Designing a minibinder against bacterial ribosomal protein bL21

The target is the bacterial large ribosomal subunit protein bL21.

Target sequence: MYAVVVTGGKQYRVSEGDVVYVEKLNAEVESTIELDNVLVVSKDNGELVVGKPVVEGAKVSAKVLAQGKEKKVIVFKYKRKKDYRKKQGHRQAYTKIQIEKINA

Starting minibinder: GPAEMRRQIEEGYDLAVEIGKLWNRLRRAPSPELFREIEAALERLRRLADAMEEESVPLRQFKNFGRMVTEMVREKRAAVAAQ

Folding the sequences together gives this model.
């Protein structure tokens, strides 16, 4: 079984037990959250339930594992190694979650 | 314009629901007729998505859903042929 959910304007295809990095959510680490913007559920028998736009009553529960930002290339301002400076870019805030249950 | 965008979004959701229903019938009892029907509906969804010029959450949904079910149908056809 899997579901397609939207959170933070992005889609994620998830199954129970998956660890997923999503757009930042304002939730405490170790708390349980519900994602209720479920667009599609694929049941274990292969049957699809398609929302218009969401599947009514479908919910995905997840545990918040961490709040963080993508890895940053740190330029050491007062000490630079010749080959250390690689990629520099914006650090994107994320929430690391583990999918606990898909209720469809 | 905004009115056309709304109409396209509504049509897209109607198509997506239709495709889901066709898939559920196809997986239970495959037939040449059902393969033709779902492939035609998928083509209509693809054309609708191609005609939508502004990026939006529904547009991404239609493209992703259409791509996903197209692959599912391809795999189902191959599985039926391999019996």
């Amino acid at each position: 079984m899997y579901a397609v959910v939207v959170t933070g304007g992005k889609q994620y295809r998830v199954s129970e037990g998956d660890v997923v990095y999503v757009e930042k959510l304002n939730a405490e680490v170790e708390s349980t959250i519900e994602l209720d913007n479920v667009l599609v559920v694929s049941k274990d028998n292969g049957e699809l339930v398609v929302g218009k736009p969401v599947v009514e009553g479908a919910k995905v529960s997840a545990k918040v594992l961490a709040q963080g930002k993508e890895k940053k290339v740190i330029v050491f301002k007062y000490k630079r190694k010749k080959d250390y400076r690689k990629k520099q870019g914006h650090r994107q805030a994320y929430t690391k979650i583990q999918i606990e249950k898909i209720n469809a | 314009g905004p009115a056309e965008m709304r109409r396209q979004i509504e049509e897209g959701y109607d198509l997506a629901v239709e495709i889901g229903k066709l898939w559920n019938r196809l997986r239970r009892a495959p037939s040449p007729e059902l393969f033709r029907e779902i492939e035609a509906a998928l083509e209509r969804l693809r054309r609708l998505a191609d005609a939508m010029e502004e990026e939006s959450v529904p547009l991404r949904q239609f493209k992703n859903f259409g791509r996903m079910v197209t692959e599912m149908v391809r795999e189902k056809r191959a599985a039926v042929a391999a019996q």

Every structure and binding outcome here is computed rather than measured.

1. What do V17A, R27Q and Q61M do to the starting design? Together they make a poorer predicted binder, so the start remains the incumbent, the design to beat. On helix 1, A17 still rests against the target's K52, but Q27 trades arginine's backbone hydrogen bond with target N45 for one with G46, and no longer packs against N45 or E47. On helix 3, M61 keeps touching target L39. The smaller footprint at 27 may matter, though no mutation is tested alone.

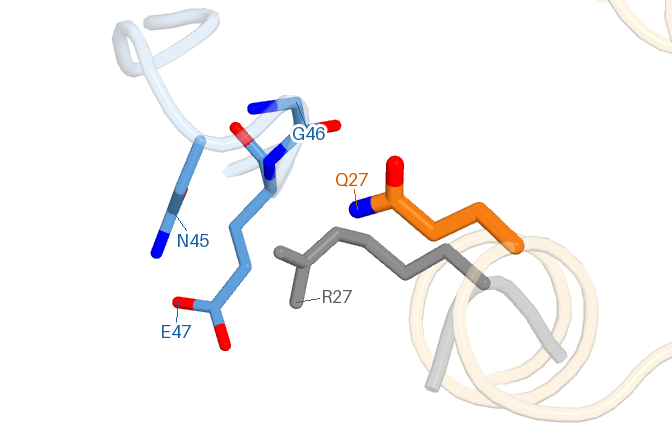
R27Q beside the target's N45, G46 and E47, with the old side chain in gray, the new one in orange and target residues in blue. These views use one predicted model apiece and draw its polar contacts as dashes; some don't hold up in repeat predictions, and the text doesn't count them.

2. How do N64Q, F65V and M72W fare on helix 3? The calculation strongly disfavors them and finds no reliable binding pose. In the incumbent, N64 hydrogen-bonds to the target's Q11, F65 lies against its V40 and V50, and M72 meets its L48. Shrinking one hydrophobic side chain while enlarging another could spoil that fit, but the blame cannot be divided.

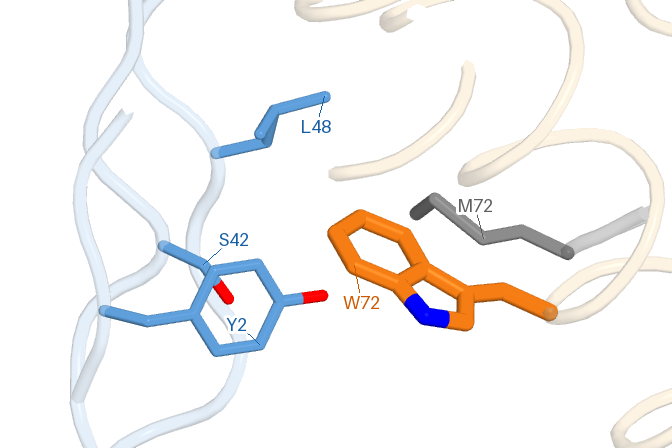
M72W with the target's Y2, S42 and L48.

3. What happens with Y13K on helix 1? The design is a much poorer predicted binder. Tyrosine packs against the target's loop residues K52 and P53, whereas lysine reaches only P53, and the binder's N64 also loses its hydrogen bond to target Q11. A flat ring probably suits this loop better than a flexible chain that brings positive charge near K52.

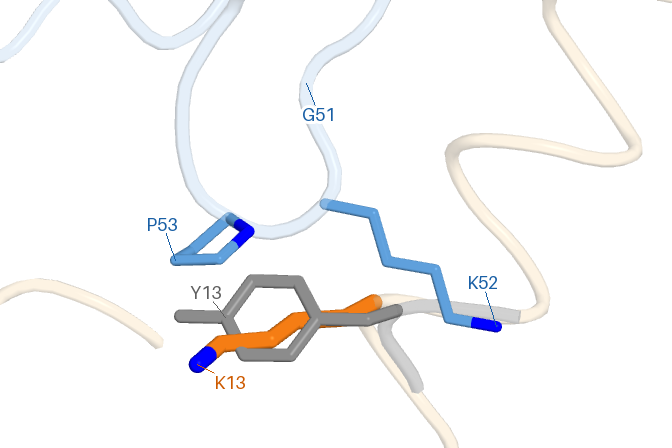
Y13K with the target's G51, K52 and P53.

4. What about F65A by itself? It is strongly disfavored by the calculation, with no trustworthy pose. Phenylalanine covers V40 and V50, hydrophobic residues on the target's strands, and alanine offers only a methyl group in its place. That one mutation can unsettle the whole complex suggests that the ring is an anchor.

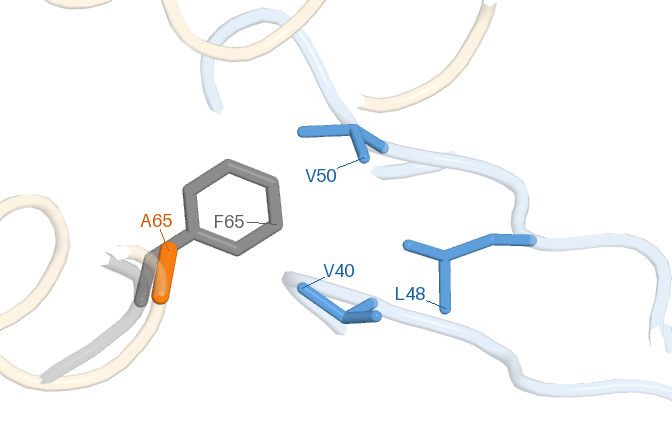
F65A with the target's V40, L48 and V50.

5. How does N64Q do on its own? It gives a poorer predicted binder. Glutamine is asparagine with an extra methylene, and it keeps the hydrogen bond to the target's Q11 while also packing against that residue. The contacts do not explain the decline, although a more flexible side chain may cost more to hold still.

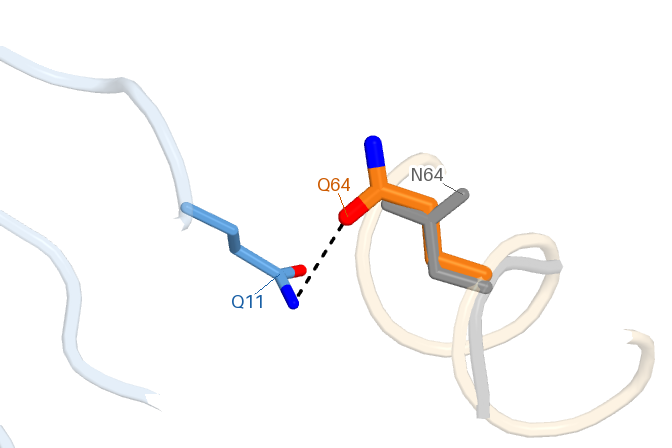
N64Q with the target's Q11.

6. Can histidine take asparagine's place in N24H? The calculation strongly disfavors it and cannot place the binder with confidence. From helix 1, N24 packs against the target's E47 and hydrogen-bonds to the backbone of its L48. Backbone groups have little freedom to adjust, so a bulkier ring may be unable to meet this one at the necessary distance and angle.

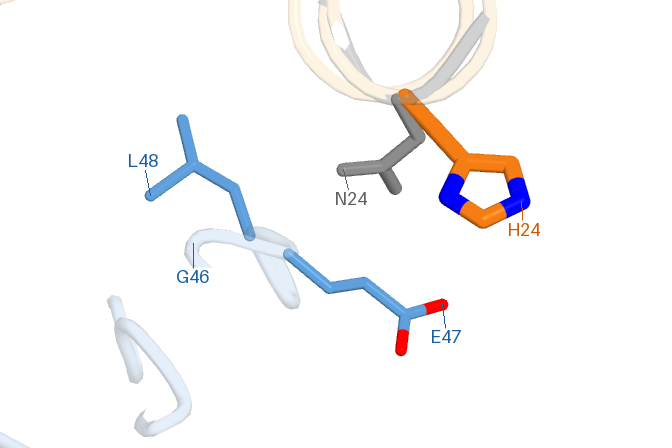
N24H laid onto the incumbent's pose, with the target's G46, E47 and L48.

7. Where do V17M, V57Q and N64S lead? They lead to a poorer predicted binder. M17 packs against the target's K52 as valine does. On helix 3, V57 only grazes target G9, while Q57 reaches V6 and hydrogen-bonds to Q11. The short S64, however, gives up its predecessor's bond to Q11. The target's glutamine has in effect changed partners, and the cause of the decline is not isolated.

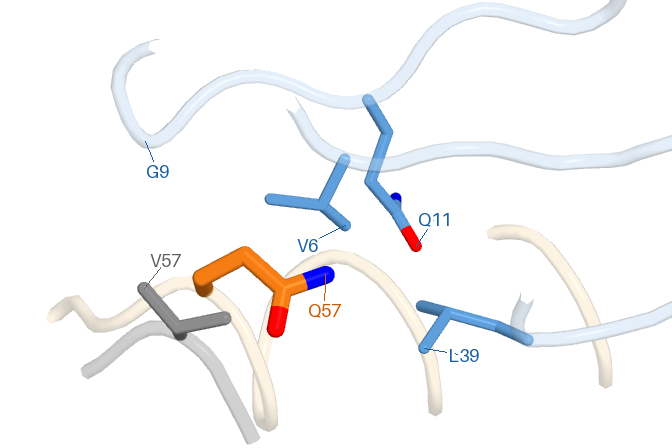
V57Q with the target's V6, G9, Q11 and L39.

8. What is the effect of F65L? This design is disfavored by the calculation. Leucine is hydrophobic too, but it only brushes the target's V40 and V50, where phenylalanine packs properly. The penalty is milder than with alanine, which fits the idea that this patch needs a nonpolar side chain with enough reach.

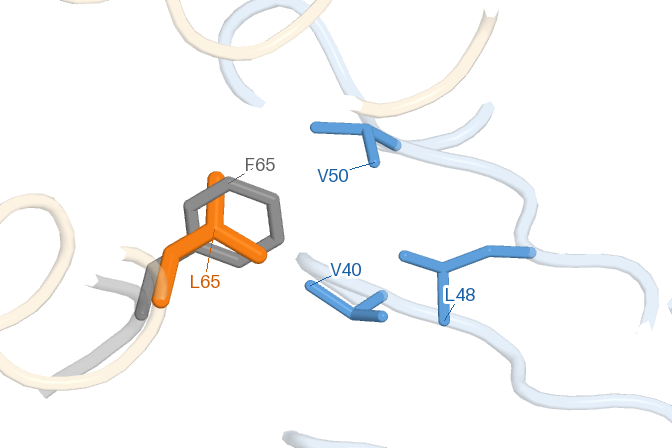
F65L with the target's V40, L48 and V50.

9. What does N64Y bring? It makes a better predicted binder and becomes the incumbent. Asparagine's hydrogen bond to the target's Q11 gives way to packing against V4 and Q11 and a hydrogen bond to the backbone of R13. Nearby, the binder's M68 shifts from target Y2 to V4. Tyrosine seems to suit this spot because its ring covers the strand surface while its hydroxyl reaches a backbone partner.

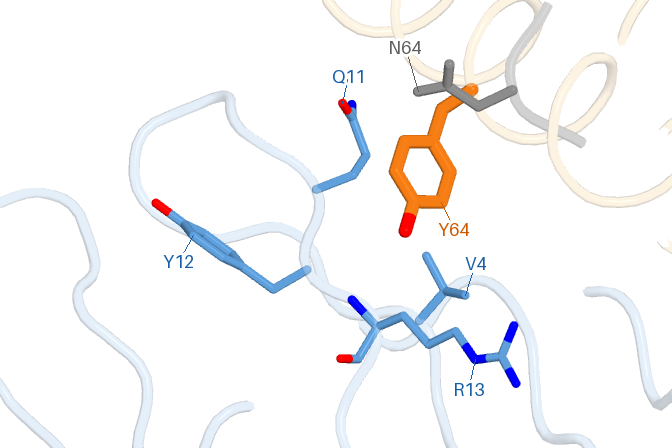
N64Y with the target's V4, Q11, Y12 and R13.

10. How does the new incumbent respond to Y13W, Y64H and F65Y? The result is a far poorer predicted binder without a dependable pose. Every position stays aromatic, yet W13 is bulkier beside the target's K52 and P53, H64 has less reach toward its R13, and Y65 brings a hydroxyl to its V40 and V50. Any of these could be responsible, but aromatic rings are evidently not all interchangeable here.

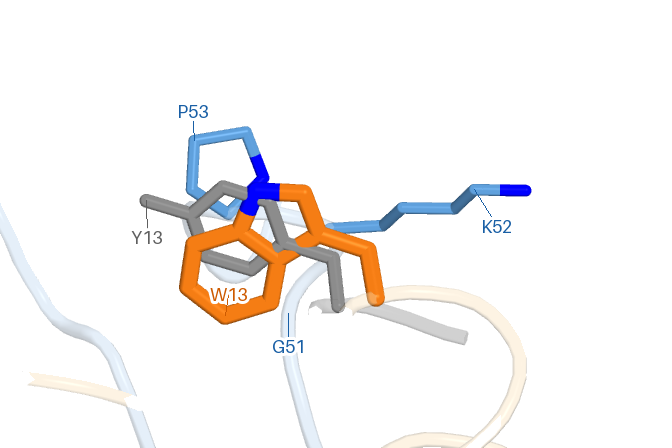
Y13W with the target's G51, K52 and P53.

11. What follows from N24Q, R27E and Y64F? The calculation strongly disfavors the set, and no convincing pose emerges. Q24 lengthens the side chain that bonds to the target's L48 backbone, E27 puts negative charge near its E47, and F64 lacks the hydroxyl that presumably bonds to its R13 backbone. Each is a plausible liability, so this design cannot tell us what the hydroxyl alone is worth.

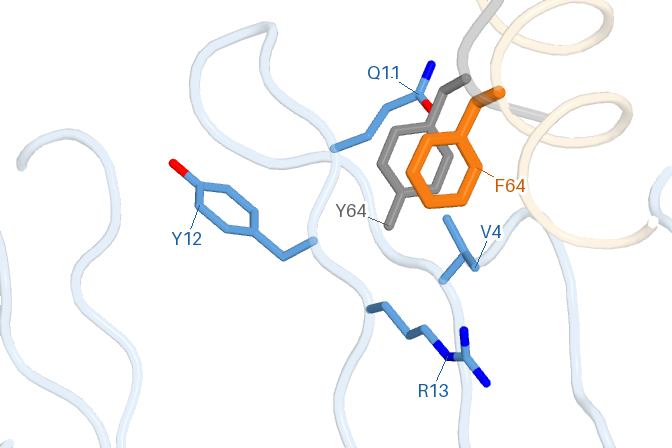
Y64F with the target's V4, Q11, Y12 and R13.

12. How about V17E, R27L and Q61E? This combination is favored by the calculation, and the whole set is carried forward. E17 keeps valine's packing against the target's K52 and adds a salt bridge to it. L27 lets go of target N45 but still lies against G46 and E47, while E61 packs against target V6 and L39 as glutamine does. The new charge pair is an appealing explanation, though the gain belongs to the group.

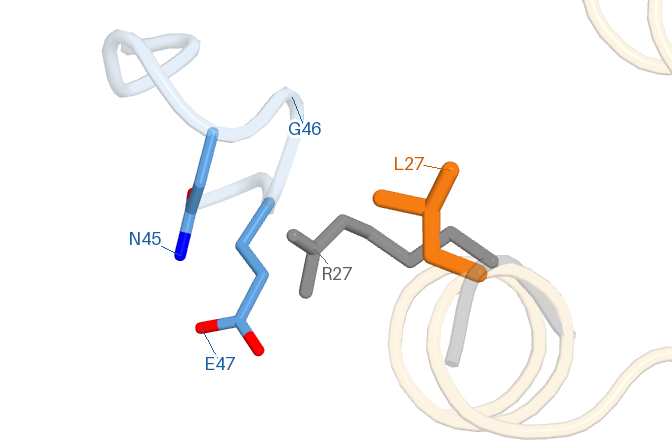
R27L with the target's N45, G46 and E47.

13. What does M72V change? It yields a much poorer predicted binder. Methionine extends from helix 3 to the target's L48, while the shorter valine makes no lasting contact with the target. Hydrophobicity probably helps only if the side chain can span the gap, and valine's branching near the backbone also suits a helix less well.

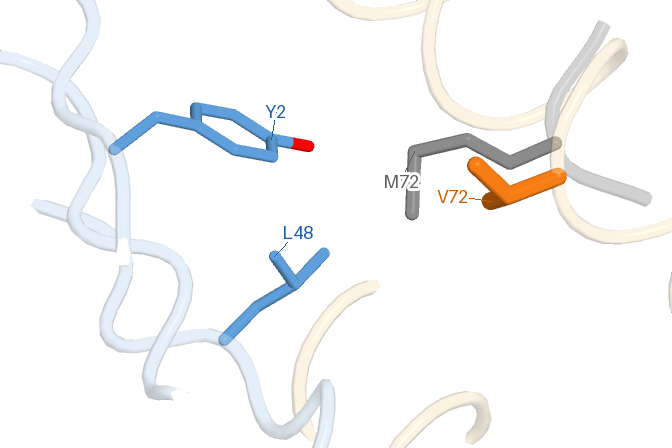
M72V with the target's Y2 and L48.

14. What comes of A16M on helix 1? The design is a better predicted binder and takes over as incumbent. Alanine scarcely reaches the target's V50, whereas methionine packs against both V50 and L39. Its long, flexible, nonpolar chain appears to fill spare room, extending the hydrophobic contact next to the patch covered by the binder's F65.

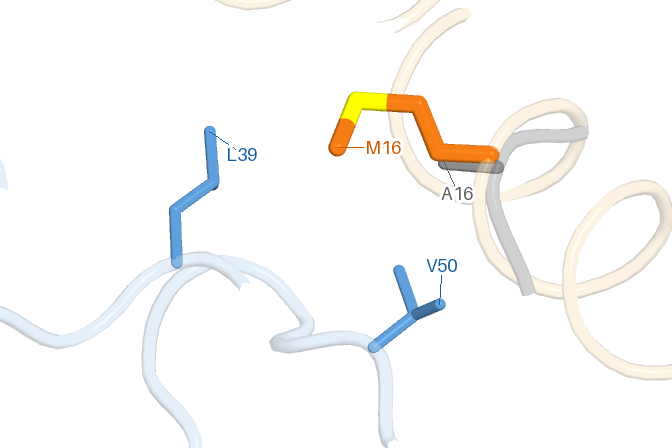
A16M with the target's L39 and V50.

15. How is N24E received? It is heavily disfavored by the calculation, which leaves the pose uncertain. Asparagine's amide can donate a hydrogen bond to the target's L48 backbone. Charged glutamate cannot, and it would sit beside the target's equally negative E47. Taken with the histidine and glutamine designs, this suggests that position 24 needs both asparagine's compact size and its chemistry.

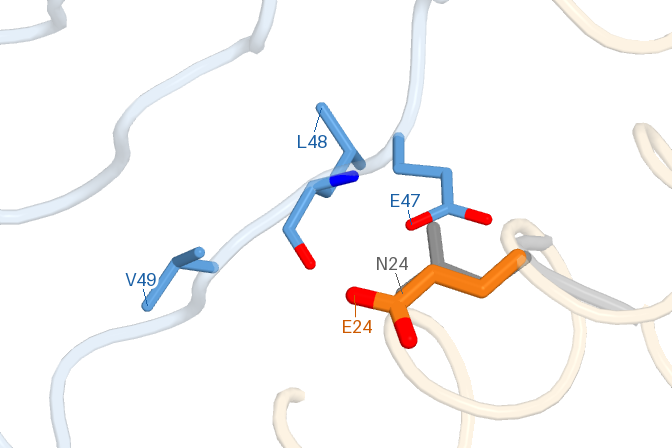
N24E laid onto the incumbent's pose, with the target's E47, L48 and V49.

16. What happens on helix 1 with W23L? Predicted binding is much poorer. Tryptophan packs against the target's L48 and hydrogen-bonds to the backbone of its G46, but leucine has no side-chain donor and only skims L48. Although the binder's N24 picks up packing against L48, its L27 loses target G46 and E47, and its R28 loses a salt bridge to E47. Tryptophan seems to hold this whole stretch of helix against the target.

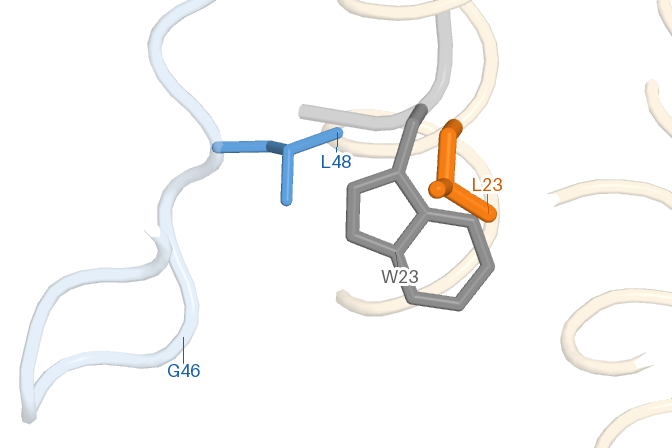
W23L with the target's G46 and L48.

17. Does a larger ring suit position 65, as in F65W? No, the calculation strongly disfavors it. Tryptophan still packs against the target's V40 and V50, so the contacts alone do not account for the drop. Since smaller side chains also fare worse, the site may select for phenylalanine's particular shape as well as for bulk.

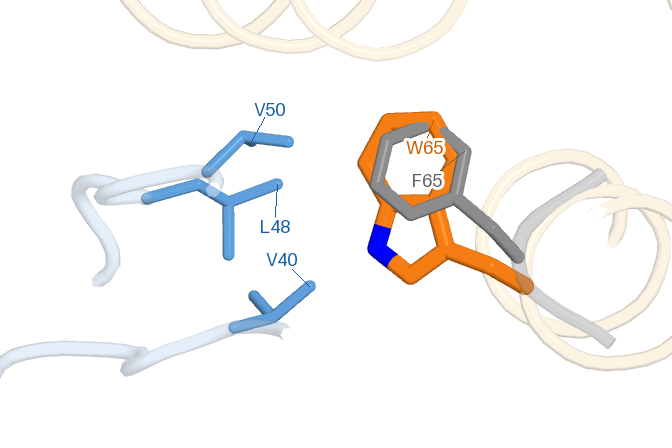
F65W with the target's V40, L48 and V50.

18. What do W23F, Y64Q and F65S do together? They make a far poorer predicted binder with no credible pose. F23 lacks the ring NH that can bond to the target's G46 backbone, Q64 removes the ring lying on its V4 and Q11, and S65 offers a small polar group to its V40 and V50. Several important contacts are disturbed at once, so their costs cannot be separated.

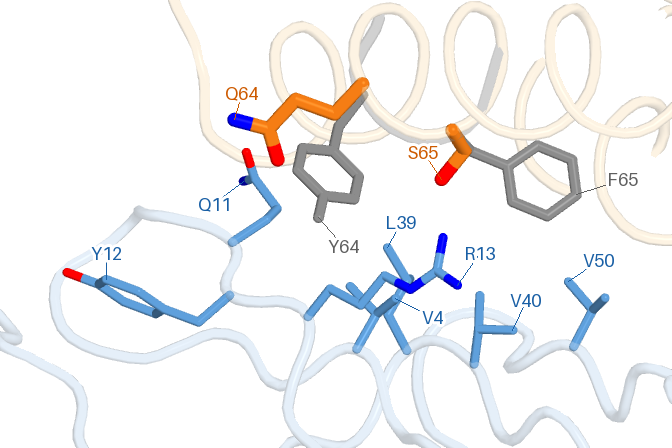
Y64Q and F65S laid onto the incumbent's pose, with the target's V4, Q11, R13, V40 and V50 among the residues drawn.

19. And what of F65T? It is strongly disfavored by the calculation. Threonine makes only glancing contact with the target's L39 and V40, and loses phenylalanine's contact with V50. Short and partly polar, it probably leaves the hydrophobic patch poorly covered.

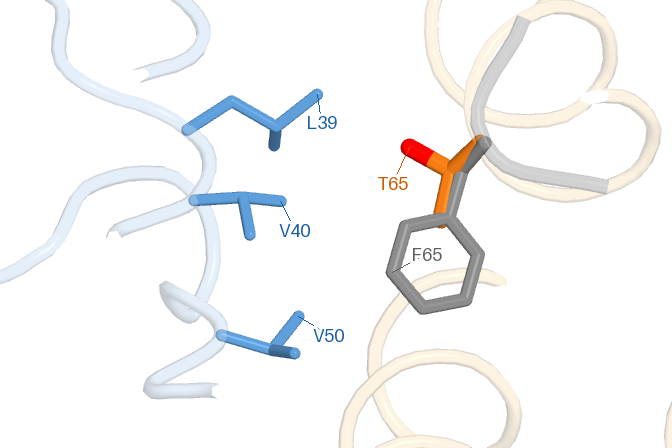
F65T with the target's L39, V40 and V50.

The best design overall is design 14, which carries A16M, V17E, R27L, Q61E and N64Y. It is a far better predicted binder than the start, and its interface is modelled with confidence.

Final minibinder: GPAEMRRQIEEGYDLMEEIGKLWNRLLRAPSPELFREIEAALERLRRLADAMEEESVPLREFKYFGRMVTEMVREKRAAVAAQ

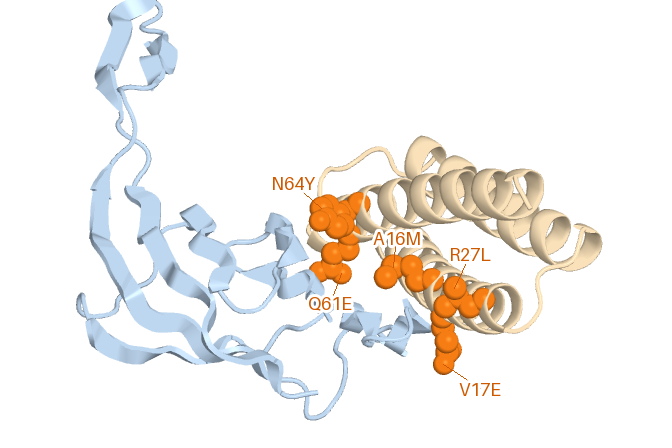
The final complex, with the target in pale blue, the binder in pale orange and side chains that differ from the start as orange spheres.

What does this target want from a binder? The predictions favor well-fitted nonpolar cover for its L39, V40, L48 and V50, supplied by the binder's M16, W23, F65 and M72. Position 65 does best with phenylalanine, while long methionines suit 16 and 72. Around that core, they favor side chains that hydrogen-bond to the target's backbone: W23 to G46, a compact N24 to L48, and Y64 to R13, with the tyrosine ring also covering target V4 and Q11.

At the edges, the predictions favor keeping the binder's Y13 against target P53. In the final model, the binder's D14 and E17 pair with target K52, and its R28 with target E47. E17, L27 and E61 are supported only as a group, and D14 and R28 are never mutated. The calculations argue against shrinking 23, 65 or 72, enlarging 65 to tryptophan, replacing N24 with a longer or bulkier residue, and placing lysine at 13 beside the target's K52.